Reading substitutions in a minibinder against a pyrophosphatase

The target is 7-methyl-GTP pyrophosphatase from Myxococcia: MTIAADTAGLSGLLALPDLLAQPAVLSLPPVLPLPLVLASTSRYRKAQLERLGIAFTCIAPDYAEDPVAGIAAGDLPRYHARHKALAVAEQSGAPQAWILAADQGVVWQNGSTAELLGKPHTQAKAVDQLLQLAGQPHLLRTAVALLLADGTLLDRVVDVTLHMRPLSHAEATDYVARDQPLDCAGSYRIESLGPWLFDKVDCDDPTAIEGLPLLAVAALLRQGLAHWNR

The starting design is an 88-residue helical minibinder: SMEELLKKIKELALKEDFDDWEVLAKYASQALSAGRIDFVVNYLKRLGFSEEFMEALVEFYNKYGNEGNEELVKIFVEVDREKKRRKQ

Predicted structure:
């Protein structure tokens, strides 16, 4: 049983009473065997994770989200999510926590090649980016990584397909002026005025759009618990 | 008595050279509320807490079980407050 191996050196009695009086196995939220760290400075991801009711702390990952030689653009969100978690583990000095990280990218399919769109930084580039996306579907790809204290690294990738309607240059310019999406890859803010740009959103996890796919997080936490209890 | 064991636990906790009692108290509160003192003891072991402190927690749990967990949570919170006042 999971308790006896971890506590046998302190008192044989602890493991036995805990097992015999054990409450229901599934609690909501589940109890993690170590504290949880969110490797993010995003207020949106913090607020989303708070909905799960698990205590956690936030640590900013010391990690640059640059393109990586040999990694296809469409694979960068998974790569970066994993490496954000690893960076926070190094910053902490020891694996005394489970570390959750995420990365999100706007993936535009150009024939057989995927492109990862960056932040526009200027209004002119934001308008250009919207016109590039207009009238076509694109993917909002979010990766979530969970690093366990034993070095096990789990991840999931969640795609949202966004169907942007045709836009005139004037419409794109007006949207950019009003919503100021200069720090947003794809040049839109779904949580603000972005709904005016889209006809349809296809997703299995509606929470993914805002940066942290909570269904995937919950699944990873359950997967981590199953792994840890082996 | 419960009061005596809790006083002993608090005194031992205050002697521990550990800074992040706010993090520990948050985690312990959630784990103890779910009846998982084994997770708390394991975490304390990983952090290098003294055997004396962990034995006091185990003694308290062996005597009072999960019904004492709310009082243990209060101790962790009180230690966090006291350590912050001492500016650890």
């Amino acid at each position: 049983m999971t308790i006896a191996a971890d506590t046998a050196g302190l008192s044989g009695l602890l493991a036995l009473p805990d097992l015999l009086a054990q409450p229901a196995v599934l609690s909501l939220p589940p109890v993690l065997p170590l504290p949880l760290v969110l490797a993010s400075t995003s207020r949106y991801r913090k607020a989303q994770l708070e909905r799960l009711g698990i205590a956690f702390t936030c640590i900013a990952p010391d990690y640059a989200e640059d393109p990586v030689a040999g990694i296809a653009a469409g694979d960068l969100p998974r790569y970066h999510a994993r490496h954000k978690a690893l960076a926070v583990a190094e910053q902490s000095g020891a694996p005394q926590a489970w570390i959750l990280a995420a990365d999100q990218g706007v993936v535009w399919q150009n024939g057989s090649t995927a492109e990862l769109l960056g932040k526009p930084h200027t209004q002119a580039k934001a308008v250009d980016q919207l016109l590039q996306l207009a009238g076509q579907p694109h993917l909002l790809r979010t990766a979530v990584a969970l690093l366990l204290a034993d070095g096990t690294l789990l991840d999931r990738v969640v795609d949202v397909t966004l169907h942007m309607r045709p836009l005139s240059h004037a419409e794109a310019t007006d949207y950019v002026a009003r919503d100021q999406p200069l720090d947003c890859a794809g040049s839109y803010r779904i949580e603000s005025l972005g709904p005016w740009l889209f006809d349809k959103v296809d997703c299995d996890d509606p929470t993914a759009i805002e940066g942290l796919p909570l269904l995937a997080v919950a699944a990873l936490l359950r997967q981590g618990l199953a792994h840890w209890n082996r | 008595s419960m009061e005596e064991l809790l006083k002993k636990i608090k005194e031992l906790a205050l002697k521990e050279d550990f800074d992040d009692w706010e993090v520990l108290a948050k985690y312990a509160s959630q784990a103890l509320s779910a009846g998982r003192i084994d997770f708390v003891v394991n975490y304390l072991k990983r952090l290098g807490f003294s055997e004396e402190f962990m034995e006091a927690l185990v003694e308290f749990y062996n005597k009072y079980g999960n019904e004492g967990n709310e009082e243990l949570v209060k101790i962790f919170v009180e230690v966090d407050r006291e350590k912050k006042r001492r500016k650890q």

The site centres on a greasy target loop running from Val31 to Pro35, with Gly53 to Thr57, Pro95 and Gln96 nearby. Binder helices 2 and 3 lie across it, and helix 4 reaches target Leu13. All structures are computed, and every verdict on binding rests on a prediction for the interface, with nothing measured. Each mutant is compared with the template, meaning the best design so far.

A34Q/Y43F appears, in the prediction, to impair binding severely. Binder Ala34 in helix 2 originally sits against target Val31, and Tyr43 in helix 3 against target Leu34, Pro35 and Gln96. The mutant has no reliable pose, so crowding by glutamine and loss of the tyrosine hydroxyl are both only guesses.

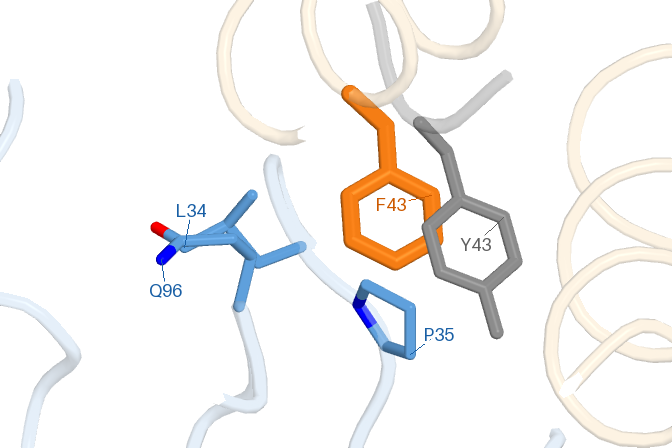
Y43F beside target Leu34, Pro35 and Gln96, with the old side chain gray, the new one orange and target residues blue. Here and below, any dashes link polar atoms that lie close in one sampled model; only those that persist from model to model count as bonds in the text.

For Y27A/V58M, predicted binding is far lower. Binder Tyr27 in helix 2 hydrogen-bonds to the target backbone from Leu32 to Leu34 and rests on Leu34 and Pro35, whereas Val58 in helix 4 only grazes target Leu10. Alanine can replace neither ring nor hydroxyl, which makes it the likelier culprit, but the pair is unseparated and cannot be placed with confidence.

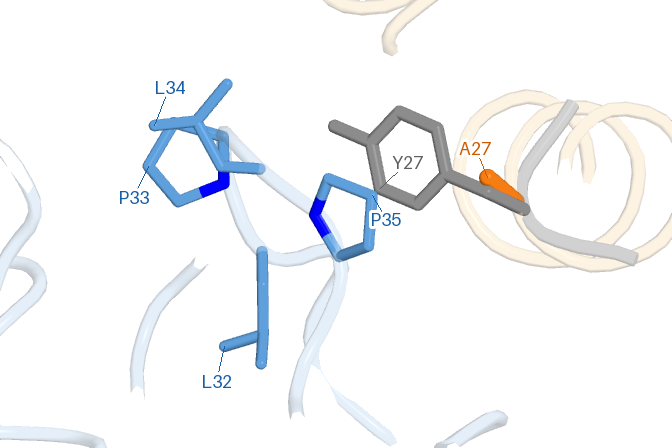
Y27A, laid onto the template's pose, with target Leu32, Pro33, Leu34 and Pro35.

As for R36F/L47M, the binder is predicted to bind worse. Phenylalanine in the loop before helix 3 covers target Val25 and Val31, where arginine only skimmed the surface, and Met47 keeps leucine's contact with target Gln96. The pose moves, and hydrogen bonds from binder Tyr27 to target Leu34 and binder Arg46 to target Pro95 disappear, perhaps outweighing the added packing.

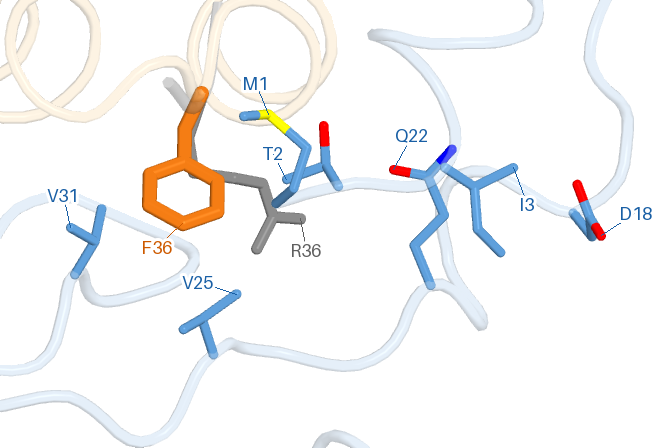
R36F with target Gln22, Val25 and Val31.

When A31V/V41I is introduced into the template, predicted binding improves. Binder Val31 in helix 2 makes firm contact with the target's own Val31, which alanine hardly reached, and Ile41 in helix 3 newly brushes target Leu10 and Leu13. The binder resettles, its Arg46 trading a hydrogen bond with target Pro95 for one with Gln96. Slightly larger aliphatic groups plausibly suit these greasy surfaces, though neither can be credited alone. Both are carried forward.

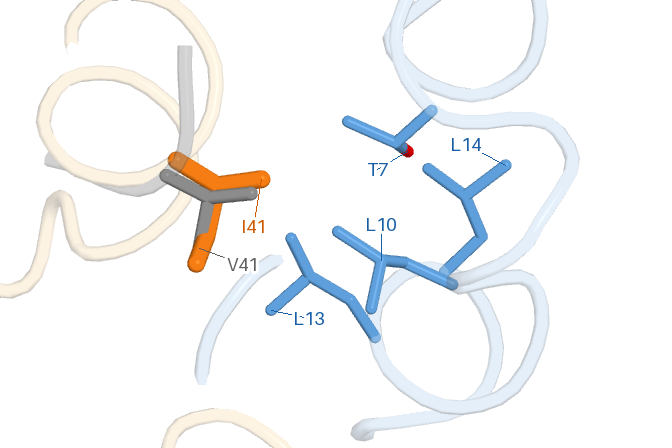
V41I with target Thr7, Leu10, Leu13 and Leu14.

Introduced into the binder, D20H gives a predicted affinity that is improved. Aspartate in the loop before helix 2 has no lasting target contact, while histidine lies against target Pro95. In the adjusted pose binder Val23 also reaches that proline, and binder Val58 meets target Leu14. A flat ring is probably a better neighbour for proline than a carboxylate is. His20 joins the template.

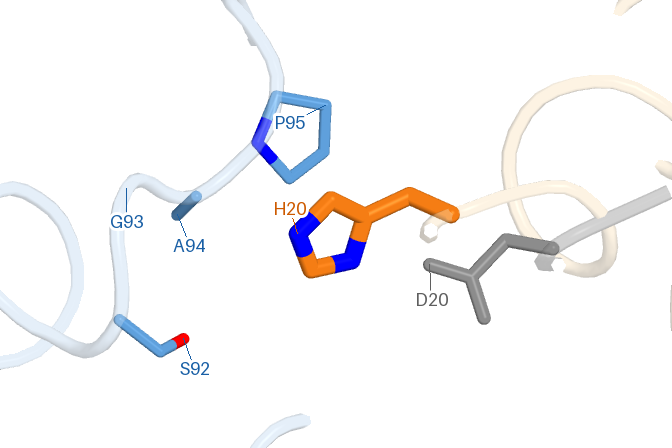
D20H with target Ser92, Gly93, Ala94 and Pro95.

K26R/Q30F appears to weaken predicted binding. In helix 2, Arg26 leans on target Phe56, which lysine only grazed. Binder Gln30 had hydrogen-bonded to the backbone of target Gly53 and Ala55, while phenylalanine offers only packing, against Pro29, Val31 and Ala55. The contact between the two Val31 residues also goes. I suspect the missing amide, although two things change at once.

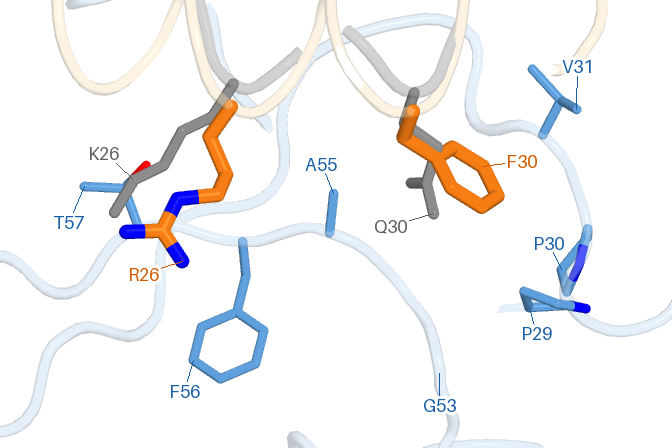
Q30F and K26R with target Pro29, Val31, Gly53, Ala55 and Phe56.

For K45M, predicted binding is steady. Lysine in helix 3 hydrogen-bonds to the backbone of target Leu14, and methionine instead nestles against Leu10 and Leu14, while binder Arg46 lets go of target Gln96. Gains and losses may simply cancel, and the template keeps its lysine.

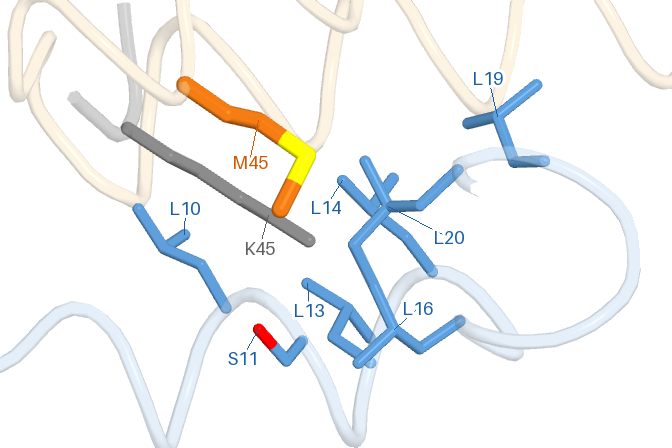
K45M with target Leu10, Leu13 and Leu14.

As for E22Y/R36L, the binder ends up binding much worse in the model. Tyr22 in helix 2 and Leu36 in the following loop turn glancing contacts into firm ones, with target Thr57 and Val31 respectively. The pose shifts, parting binder Asp38 from target Leu19 and binder Arg46 from target Gln96, but that hardly explains so large a drop.

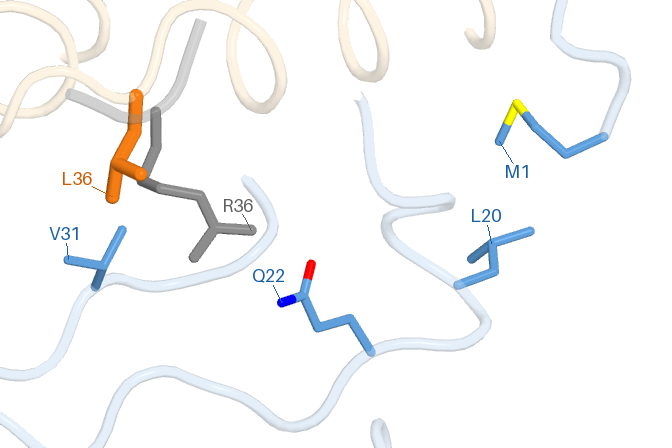
R36L with target Leu20, Gln22 and Val31.

When V23I/F60Y goes into the template, predicted binding is improved. Ile23 in helix 2 touches the same target residues as valine, namely Pro35, Thr57 and Pro95, and helix 4 position 60 makes no steady target contact with either ring. The extra carbon may fill its hollow better, but the contacts do not show where the gain comes from. Both substitutions are kept.

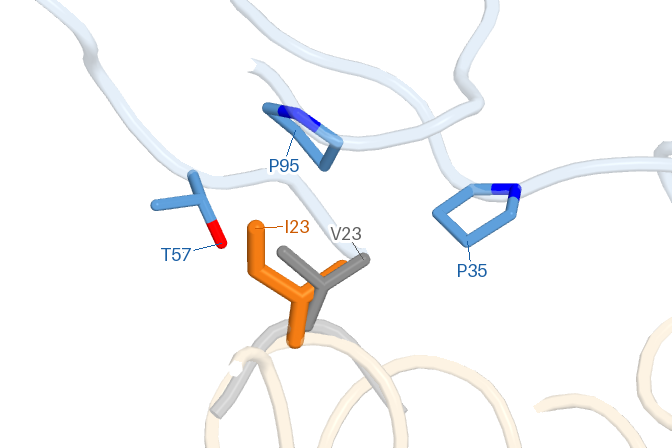
V23I with target Pro35, Thr57 and Pro95.

Introduced together, Y27I/F39L gives a predicted affinity that is badly compromised. Binder Tyr27 and Phe39, from helices 2 and 3, jointly cover the target loop from Val31 to Pro35. No trustworthy pose emerges without them. Their replacements are still hydrophobic, which suggests that ring shape, the tyrosine's hydrogen bonds, or both matter here.

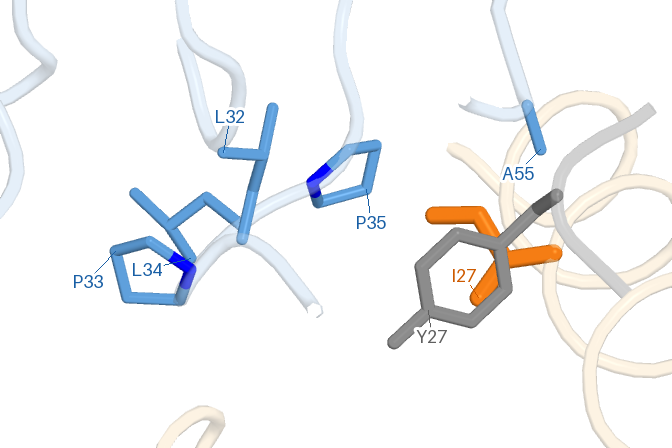
Y27I with target Leu32, Pro33, Leu34 and Pro35.

V31F/K45E appears to impair modelled binding heavily. Binder Phe31 still meets target Val31, and position 45 has no steady contact before or after, lysine having lost its own by this template. As the pose moves, binder Tyr27 loses its hydrogen bond to target Leu32, Gln30 loses its bond to target Gly53, and Ile23 leaves target Pro95. The bulky ring may be levering helix 2 out of place, though the charge reversal could contribute.

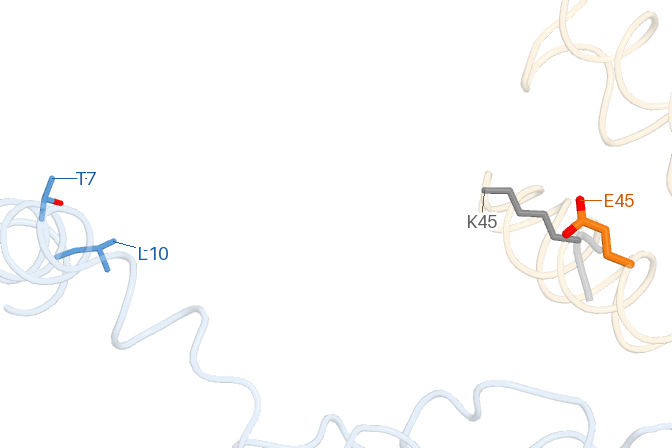
K45E with target Thr7 and Leu10.

For L47T, computed binding holds steady. Threonine in helix 3 touches target Gln96 just as leucine does, although the shifted helix 4 loses target Leu13 and Leu14. This spot does not seem to need a large hydrophobe. The template is unchanged.

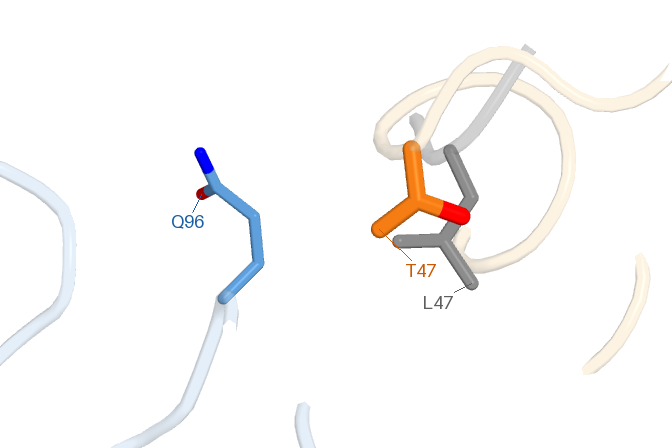
L47T with target Gln96.

As for D38E/D80E, the binder is expected to bind about as well as before. The longer Glu38 in helix 3 reaches target Leu19, where aspartate has no stable contact, while binder Asn62 loses target Leu13. Position 80 in helix 5 stays out of the interface. Neither substitution is adopted.

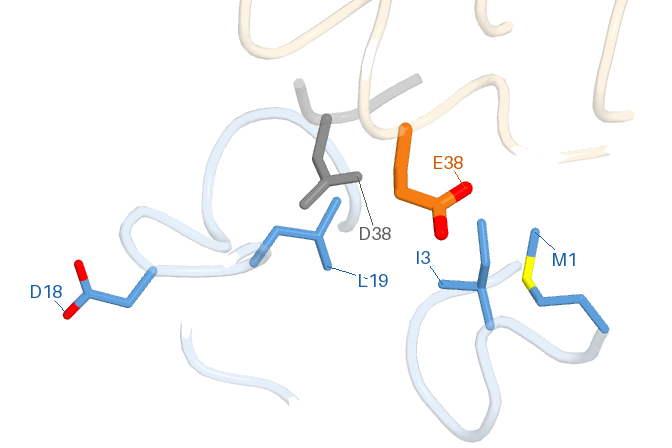
D38E with target Asp18 and Leu19.

When N62L is introduced, predicted binding is left essentially unchanged. Asparagine in helix 4 rests on target Leu13, whereas leucine just brushes Leu16. Binder Val58 moves from target Leu14 to Leu16, and binder Tyr61 picks up target Leu20. This edge of the site seems to offer interchangeable contacts, and Asn62 stays.

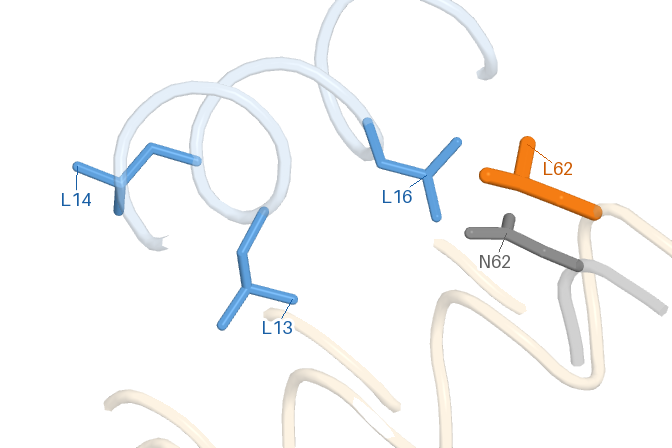
N62L with target Leu13, Leu14 and Leu16.

Introduced alone, Q30R gives a predicted affinity that is severely compromised. Arginine hydrogen-bonds to the backbone of target Pro29, abandoning glutamine's bonds to Gly53 and Ala55. The binder shifts, and its His20 and Tyr43 lose backbone bonds to target Gly93 and Gln96, despite new bonds elsewhere. Glutamine's amide can both donate and accept, which neither arginine nor phenylalanine can do, and that probably suits this stretch of backbone.

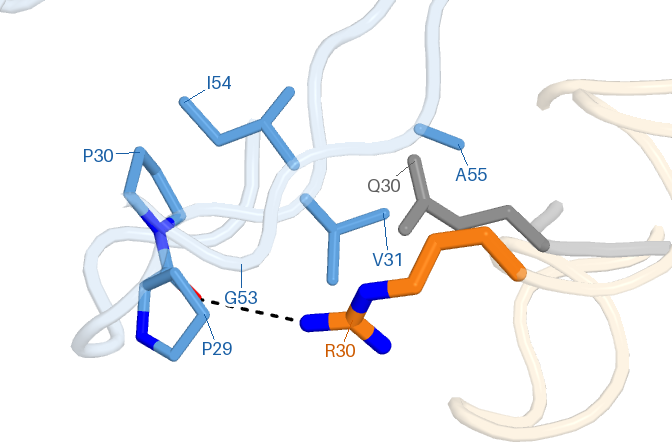
Q30R with target Pro29, Gly53, Ile54 and Ala55.

E55K appears to have no real effect on predicted binding. Lysine in helix 4 reaches target Leu16, where glutamate has no regular partner, and binder Phe39 and Asn42 pick up target Val25 and Leu20. These peripheral additions seem to count for little, and the template stands.

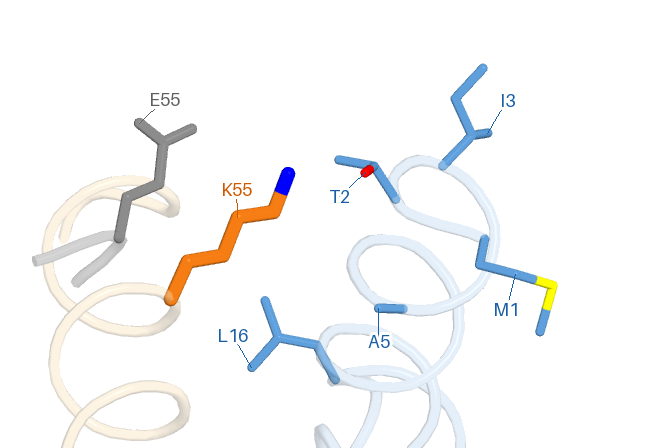
E55K with target Ile3, Ala5 and Leu16.

For R46E, predicted binding is lower. Arginine in helix 3 lies against target Leu34, but glutamate gives that up and only skims Gln96 in a shifted pose. The likely reason is that arginine's long stem can cover a leucine while its charge stays in water, something the shorter glutamate does poorly.

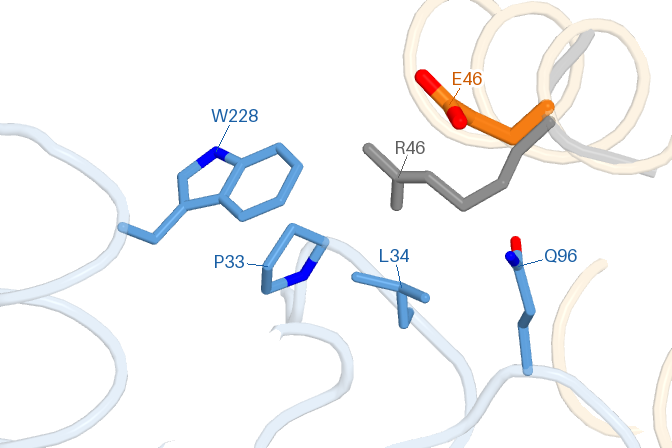
R46E with target Pro33, Leu34, Gln96 and Trp228.

As for I23H/Y27F, the binder ends up with far worse predicted binding. His23 keeps target Pro35 but loses Thr57 and Pro95. Phe27 still lies along the target loop, yet has no hydroxyl to bond with the backbone of Leu32 and Pro33. Both losses could matter, and this pairing cannot tell them apart.

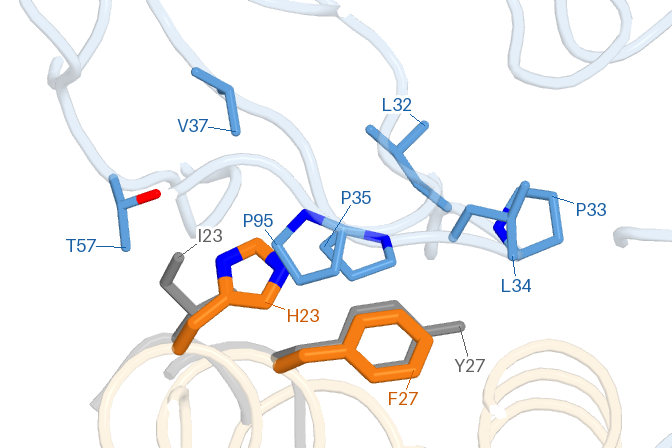
Y27F and I23H with target Leu32, Pro33, Leu34, Pro35, Thr57 and Pro95.

The best design overall is therefore the template carrying D20H/V23I/A31V/V41I/F60Y. It has a confidently modelled interface and is predicted to bind far better than the start.

Its sequence is: SMEELLKKIKELALKEDFDHWEILAKYASQVLSAGRIDFVINYLKRLGFSEEFMEALVEYYNKYGNEGNEELVKIFVEVDREKKRRKQ

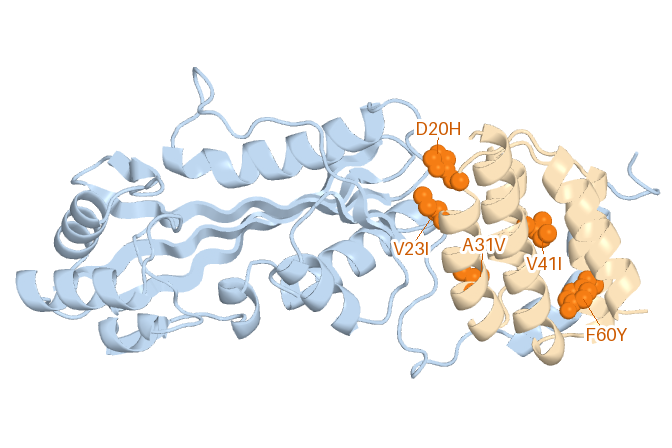
The whole final complex, with the target pale blue, the binder pale orange and side chains that differ from the start as orange spheres.

The predictions favor a binder that covers the target's greasy loop while hydrogen-bonding to exposed backbone. On the binder, that means Gln30 for target Gly53 and Ala55, Tyr27 for target Leu32 through Pro35, and the rings of Phe39 and Tyr43 alongside. Around them, they favor His20 at target Gly93 and Pro95, a long Arg46 over target Leu34, and modest branched side chains at binder positions 23 and 31, facing target Pro35 and Val31. The evidence is cleanest for positions 20, 30 and 46, which are each changed alone, while the rest comes from paired substitutions.

Binder positions 38, 45, 47, 55 and 62 each tolerate a substitution with no predicted gain. What the predictions disfavor is replacing Gln30 or Tyr27, putting glutamate at 46 and, less certainly, a bulky ring at 31 or a hydrophobe in place of Arg36. Extra packing is a poor bargain here when it costs the backbone hydrogen bonds that seem to hold helix 2 in position.